The target is subunit F of the A-type ATP synthase from Haloferax volcanii.

Target sequence: MSQEIAVIGSPDFTTGFRLAGVRKFENVPDEAKDDELDEAVTRTLEDEDVGIIVMHEDDLDHLSRNARQSVERSIEPTLVTLGGSGGASGLRDQIKRAIGIDLMDE

Starting nanobody, numbered sequentially along its chain: QVQLQESGGGLVQPGGSLRLSCAASGFTLSSYIMSWVRQAPGEGREWVSYIGARSGDTYYADSVKGRFTIARDNVKNTLYLLMDSLKSDDTAVYYCARVNLYALLKGSRDPFDVWGQGTQVTVSS

Predicted complex (target, then binder):
């Protein structure tokens, strides 16, 4: 059974993944992350259809200690953190790494 | 049944042009990241280009930038590679392949779950 990818983050981050065909999202704007990100992560950890959670690496700093430990320690779903500016840039970097081709932005 | 079938390869002189086609059946091309990959005689596979799923964003290996164009016709459910200014180094079997995003994000070095049979492109004087 195929498992779903869920992306948690600001709309700027999640939009790149929506355009790449991801269907599960928790959109949390930057100003709400301290207040809402814990619940977004918890809901996603409890979703039995989700096999991968994608978050920007900087967003982990907005989680409570317990939520951060829960998502970092989870085996299924597995957390994948991406850096850099914007979600589309992170996805492109993953493609480059997976195929061993440097498609340099000239 | 999910299938990809390439066509359009052939023999061409240096500086010439070809258009490769990849007909998809059993799935919608625009729902997946699609890629062209080539393999020259005696060499490993080299990634040539990809096109994003719904975004349609395109990317190219440095070796083909400015000469090759990846395109998609969603009505015909067909992927294309337009090759201009061909060089002898472009001689290879060209494959279209579907990217599995889940495998890619898990770190797979081979994140392609559907391959075509390949079409031969030969560039010689």
């Amino acid at each position: 059974m195929s498992q779903e990818i869920a992306v948690i983050g600001s709309p700027d981050f999640t939009t790149g993944f929506r355009l790449a065909g991801v269907r599960k999202f928790e959109n949390v704007p930057d100003e709400a992350k301290d207040d809402e990100l814990d619940e977004a992560v918890t809901r996603t950890l409890e979703d039995e259809d989700v096999g991968i959670i994608v978050m920007h690496e900087d967003d982990l700093d907005h989680l409570s200690r317990n939520a951060r430990q829960s998502v970092e320690r989870s085996i299924e779903p597995t957390l994948v953190t991406l850096g850099g500016s914007g979600g589309a840039s992170g996805l492109r970097d993953q493609i480059k790494r997976a195929i061993g081709i440097d498609l340099m932005d000239e | 049944q999910v299938q990809l079938q390439e066509s359009g390869g052939g023999l061409v002189q240096p500086g010439g042009s070809l258009r490769l086609s990849c007909a998809a059946s059993g799935f919608t091309l625009s729902s997946y990241i699609m890629s062209w990959v080539r393999q020259a005689p005696g060499e490993g596979r080299e990634w040539v280009s990809y096109i994003g799923a719904r975004s349609g964003d395109t990317y190219y290996a440095d070796s083909v930038k400015g000469r090759f164009t990846i395109a998609r016709d969603n009505v015909k459910n067909t992927l294309y590679l337009l090759m201009d200014s061909l060089k002898s180094d472009d001689t290879a079997v060209y494959y279209c392949a579907r990217v599995n995003l889940y495998a890619l994000l898990k770190g797979s070095r081979d994140p392609f779950d559907v391959w075509g049979q390949g079409t031969q492109v030969t560039v010689s004087s």

However plausible, the structures and binding effects described here are computed, not measured.

Q: Do R54→S, V99→L, K106→R and P111→V make the starting binder less effective?

A: No, it is predicted to be more effective. The longer L99 reaches target I99, and V111 adds packing and a backbone hydrogen bond with target D102. These gains may outweigh the hydrogen bonds that positions 54 and 106 lose to target L19 and T78. This variant becomes the reference, the best design so far, on which the next step builds.

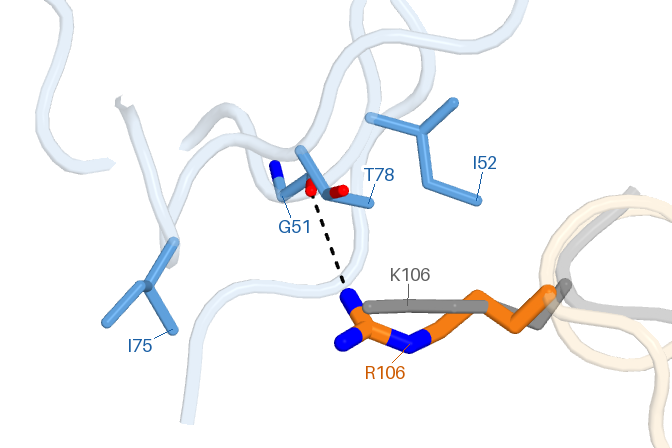
K106→R near target I52 and T78, with the old side chain gray, the new one orange and target residues blue. Each close-up shows one of several predicted models, with close polar atoms joined by dashes; only those that persist from model to model count as bonds in the text.

Q: What happens to binding when the reference carries Y102→A and D110→K?

A: Predicted binding improves, and both substitutions are kept. A102 retains only target I5 from tyrosine's broad footprint. K110, however, removes a negative charge near target D102 and hydrogen-bonds to the backbone of target D105, plausibly suiting this acidic stretch better.

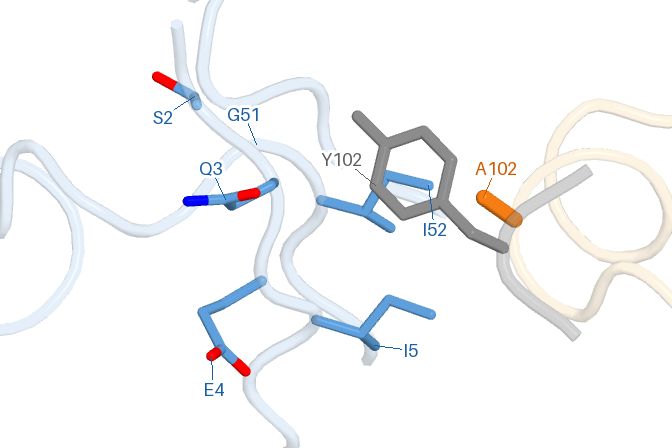
Y102→A beside target Q3, E4, I5 and I52.

Q: Is S55→G with V111→P an upgrade or a downgrade?

A: A predicted downgrade, so the reference stands. G55 only grazes target L19. Proline, lacking an amide hydrogen, loses the backbone bond to target D102, and may also disturb the loop: binder L99 and F112 leave target I99 and L103, respectively.

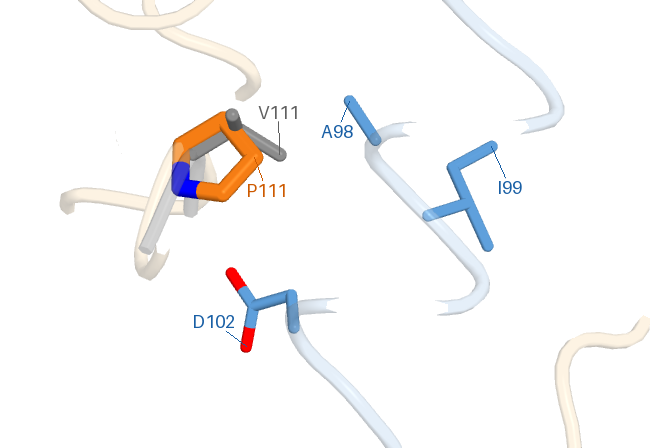
V111→P with target A98, I99 and D102.

Q: With A102→F and R109→P, would the binder hold on more firmly?

A: No, about as firmly in the model, and neither is kept. F102 covers the target patch around I5 and I52, while P109 forfeits a salt bridge to target D105. The effects may cancel, or both may be small.

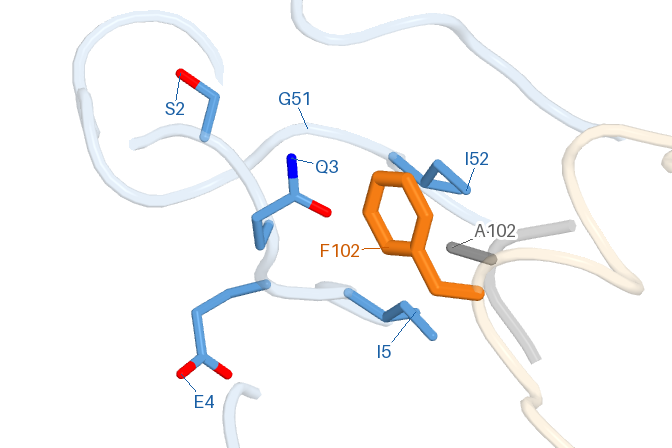
A102→F beside target Q3, E4, I5 and I52.

Q: Do I33→V, G52→F, S55→M and K110→N render the binder less effective?

A: Yes, far less by prediction, so the reference stays. V33 still meets target A20, and F52 lies against target L19, A20 and I95, but its bulk may push binder A53 off that same A20. M55 hardly reaches target L19, and N110 loses target D105.

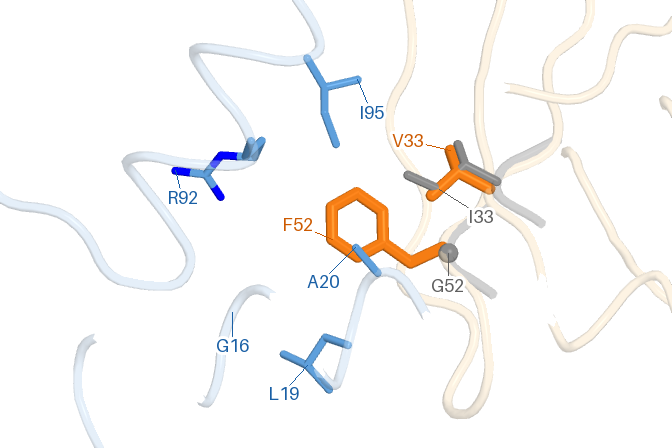
G52→F and I33→V near target L19, A20 and I95.

Q: How does binding respond to G52→N and L101→I?

A: It is expected to deteriorate, and the pair is dropped. N52 rests on target L19, but binder A53 loses its hold on target L19 and A20. Both replacements of G52 coincide with A53 slipping, suggesting little room here. Binder I101, branched nearer the backbone than leucine, only skims target I5.

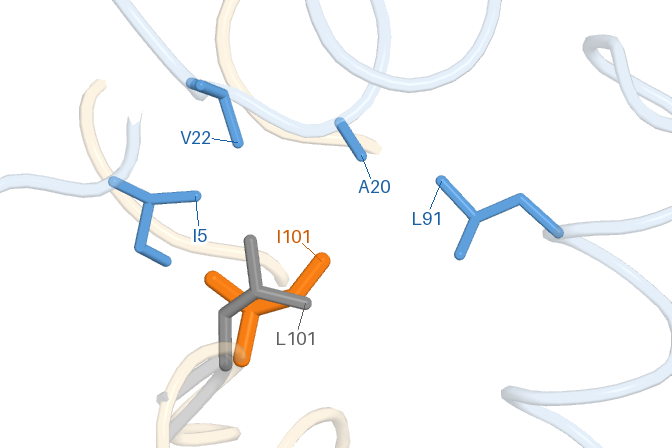
L101→I among target I5, A20, V22 and L91.

Q: Is the Y59→W, F112→R variant an upgrade or a downgrade?

A: A large computed downgrade, which is discarded. W59 still leans on target R92. R112 trades a backbone bond to target D102 for a salt bridge, but puts charge against hydrophobic target I99 and L103, where a phenyl ring probably fits better.

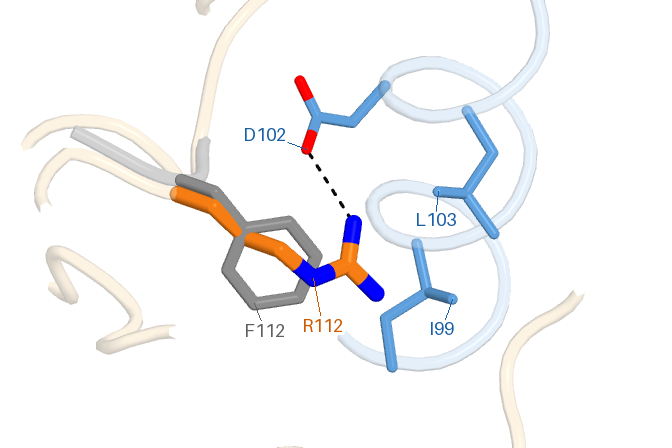
F112→R with target I99, D102 and L103.

Q: Would Y59→E, L105→V, R106→S and R109→M give a firmer hold?

A: No, the predicted hold is far weaker, and the reference remains. E59 forms salt bridges with target R92 and K96, while M109 loses one with target D105. The shorter V105 and S106 stop packing against target I52, and V105 also leaves target I5. New charge pairs apparently cannot make up for these losses.

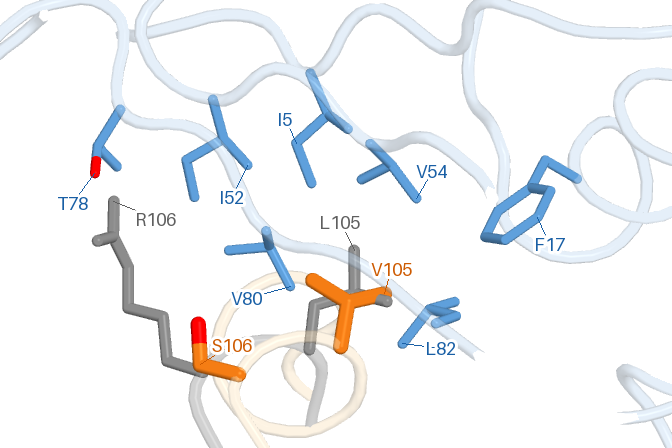
L105→V and R106→S near target I5, I52, V54 and V80.

Q: Do L29→F, L99→V, K110→D and V111→P make the binder less effective?

A: Yes, much less in the model, and none is kept. Position 29 has no lasting target contact either way. The reversions are likelier causes: V99 falls short of target I99, D110 brings like charge near target E106, and P111 loses the backbone bond to target D102.

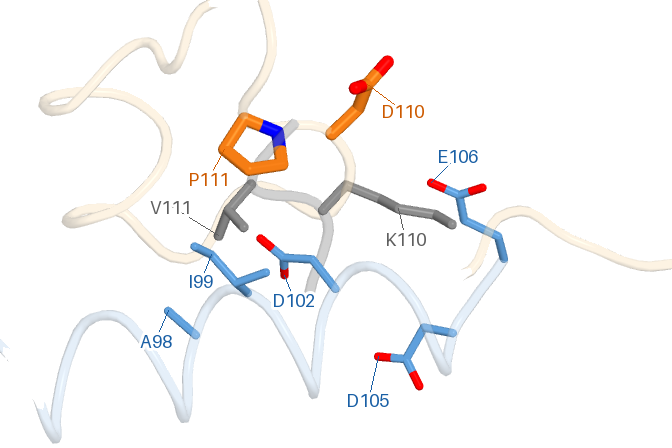
V111→P and K110→D beside target D102, D105 and E106.

Q: What happens when the binder carries S55→G and A103→R?

A: Computed binding improves, making this the new reference. Neither new residue touches the target steadily, so their contacts do not explain the gain. Elsewhere, binder R45 bonds to the backbone of target L103, and binder R109 settles against target D105. Since S55→G also appears in the third step, V111→P looks the likelier liability there.

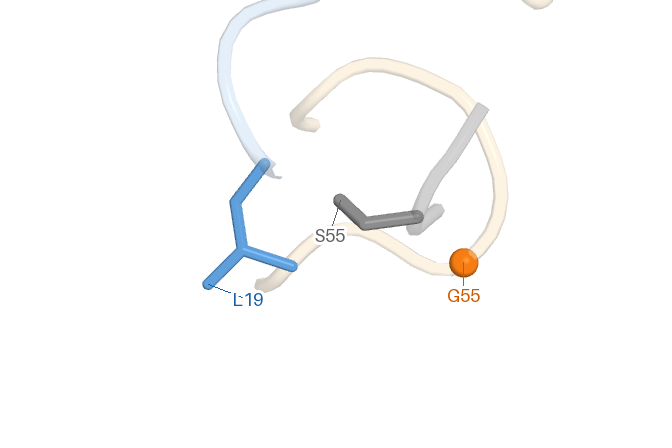
S55→G beside target L19.

Q: Are Y50→S, A53→N, G55→W and K110→H together an upgrade or a downgrade?

A: A large predicted downgrade, leaving the reference unchanged. S50 gives up the ring's packing against target I95 and I99, and N53 loses the backbone bond to target L19, both plausible costs. W55 finds no steady partner, while H110 still engages target D105.

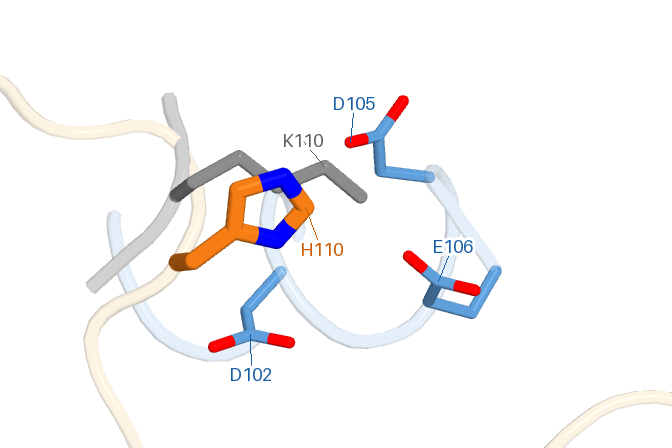
K110→H near target D102, D105 and E106.

Q: With R109→K and K110→S, would the binder grip more firmly?

A: No, the modelled grip is about the same, and the reference stays. K109 keeps target I101, but both positions let go of target D105, whose backbone binder R45 picks up. Lysine at 110 therefore seems dispensable.

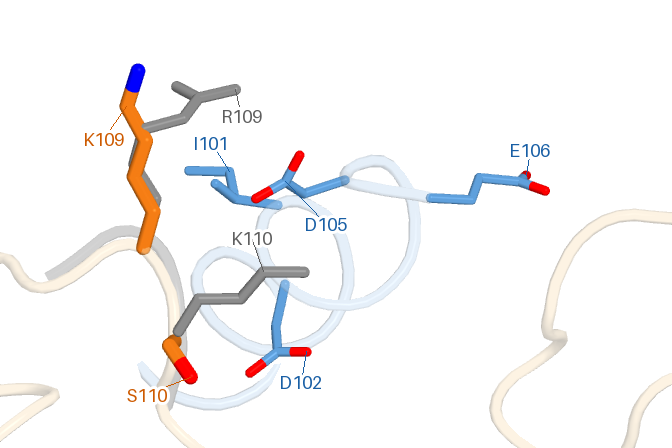
R109→K and K110→S with target I101, D102 and D105.

Q: Do L99→V and K110→D render the binder less effective?

A: Yes, predicted binding is far poorer, and both are rejected. V99 loses target I99, and D110 sits near the like-charged target D102. Given that serine is tolerated at 110, repulsion or lost hydrophobic packing is a likelier cause than lysine's absence, though this step cannot separate the two.

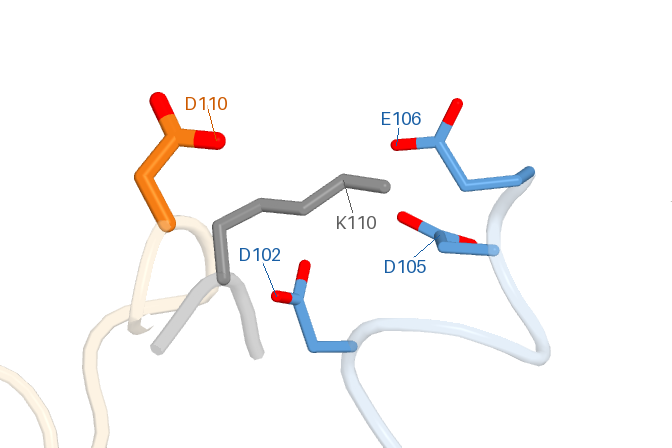
K110→D near target D102, D105 and E106.

Q: What becomes of binding with A53→V and L104→Y?

A: It is predicted to deteriorate, so neither is carried forward. V53 keeps the backbone bond to target L19 and broadens its packing. Y104 hydrogen-bonds to target Q94 but loses target I95, perhaps a poor exchange, although valine's extra bulk could also contribute.

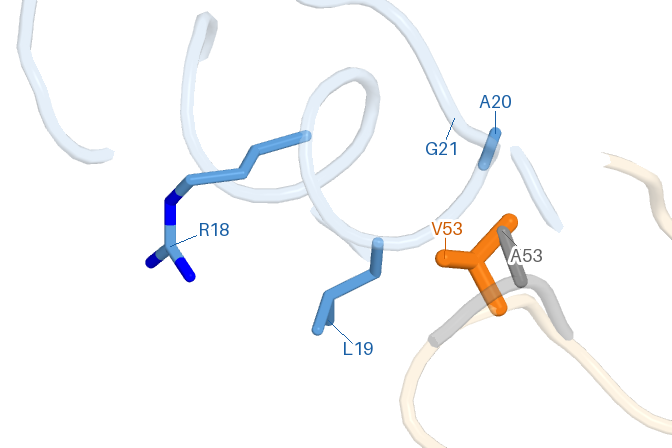
A53→V beside target L19, A20 and G21.

Q: Is Y50→F with A102→Y an upgrade or a downgrade?

A: A slight computed downgrade, and the reference stands. F50 preserves packing against target I95 and I99. Y102 regains its broad footprint, but binder L105 loses target I52, and binder R45 loses its bonds to the target backbone. A ring at 102 again brings no evident benefit.

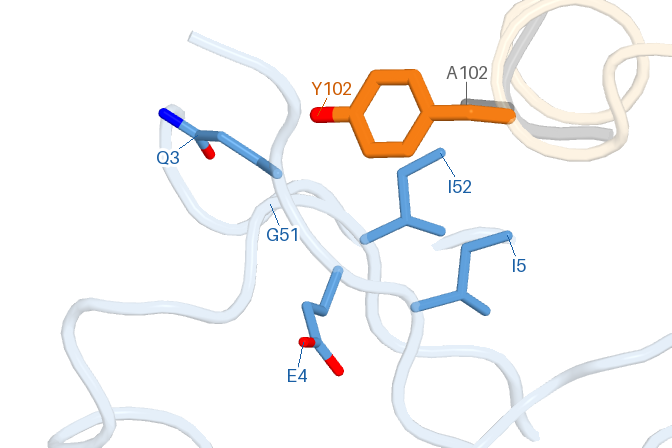
A102→Y beside target Q3, E4, I5 and I52.

The best design overall comes from the tenth step and is predicted to bind far better than the start. It carries R54→S, S55→G, V99→L, Y102→A, A103→R, K106→R, D110→K and P111→V.

Final sequence: QVQLQESGGGLVQPGGSLRLSCAASGFTLSSYIMSWVRQAPGEGREWVSYIGASGGDTYYADSVKGRFTIARDNVKNTLYLLMDSLKSDDTAVYYCARLNLARLLRGSRKVFDVWGQGTQVTVSS

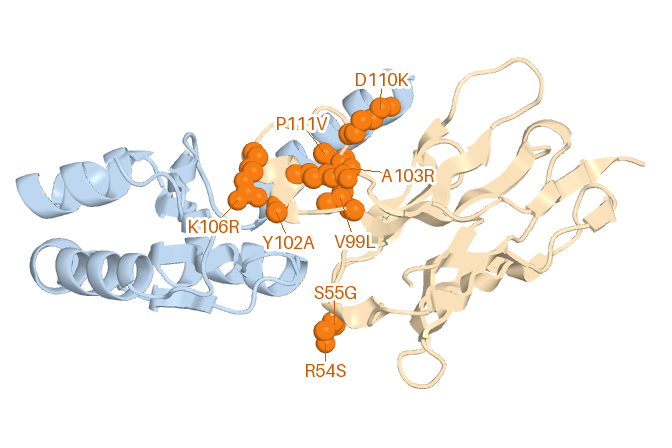
The final complex, with the target pale blue, the binder pale orange and side chains that differ from the start as orange spheres.

Because substitutions always come in groups, preferences at single positions are inferences. The predictions favor hydrophobic cover for the target's helical I95, A98, I99 and L103, supplied by binder leucines at 99 and 104, aromatic rings at 50 and 112, and framework V37, W47 and W115. Binder L101 and L105 suit the target's strands around I5, and binder R106 adds packing against target I52.

They also favor small residues at binder 52 and 53, with backbone pairing to target L19, and valine over proline at 111 for the backbone bond to target D102. Alanine suffices at binder 102. Near the target's acidic D102, D105 and E106, binder 110 can be lysine or serine, but aspartate is best avoided. So are charge at binder 112 and trades of hydrophobic packing for extra polar contacts.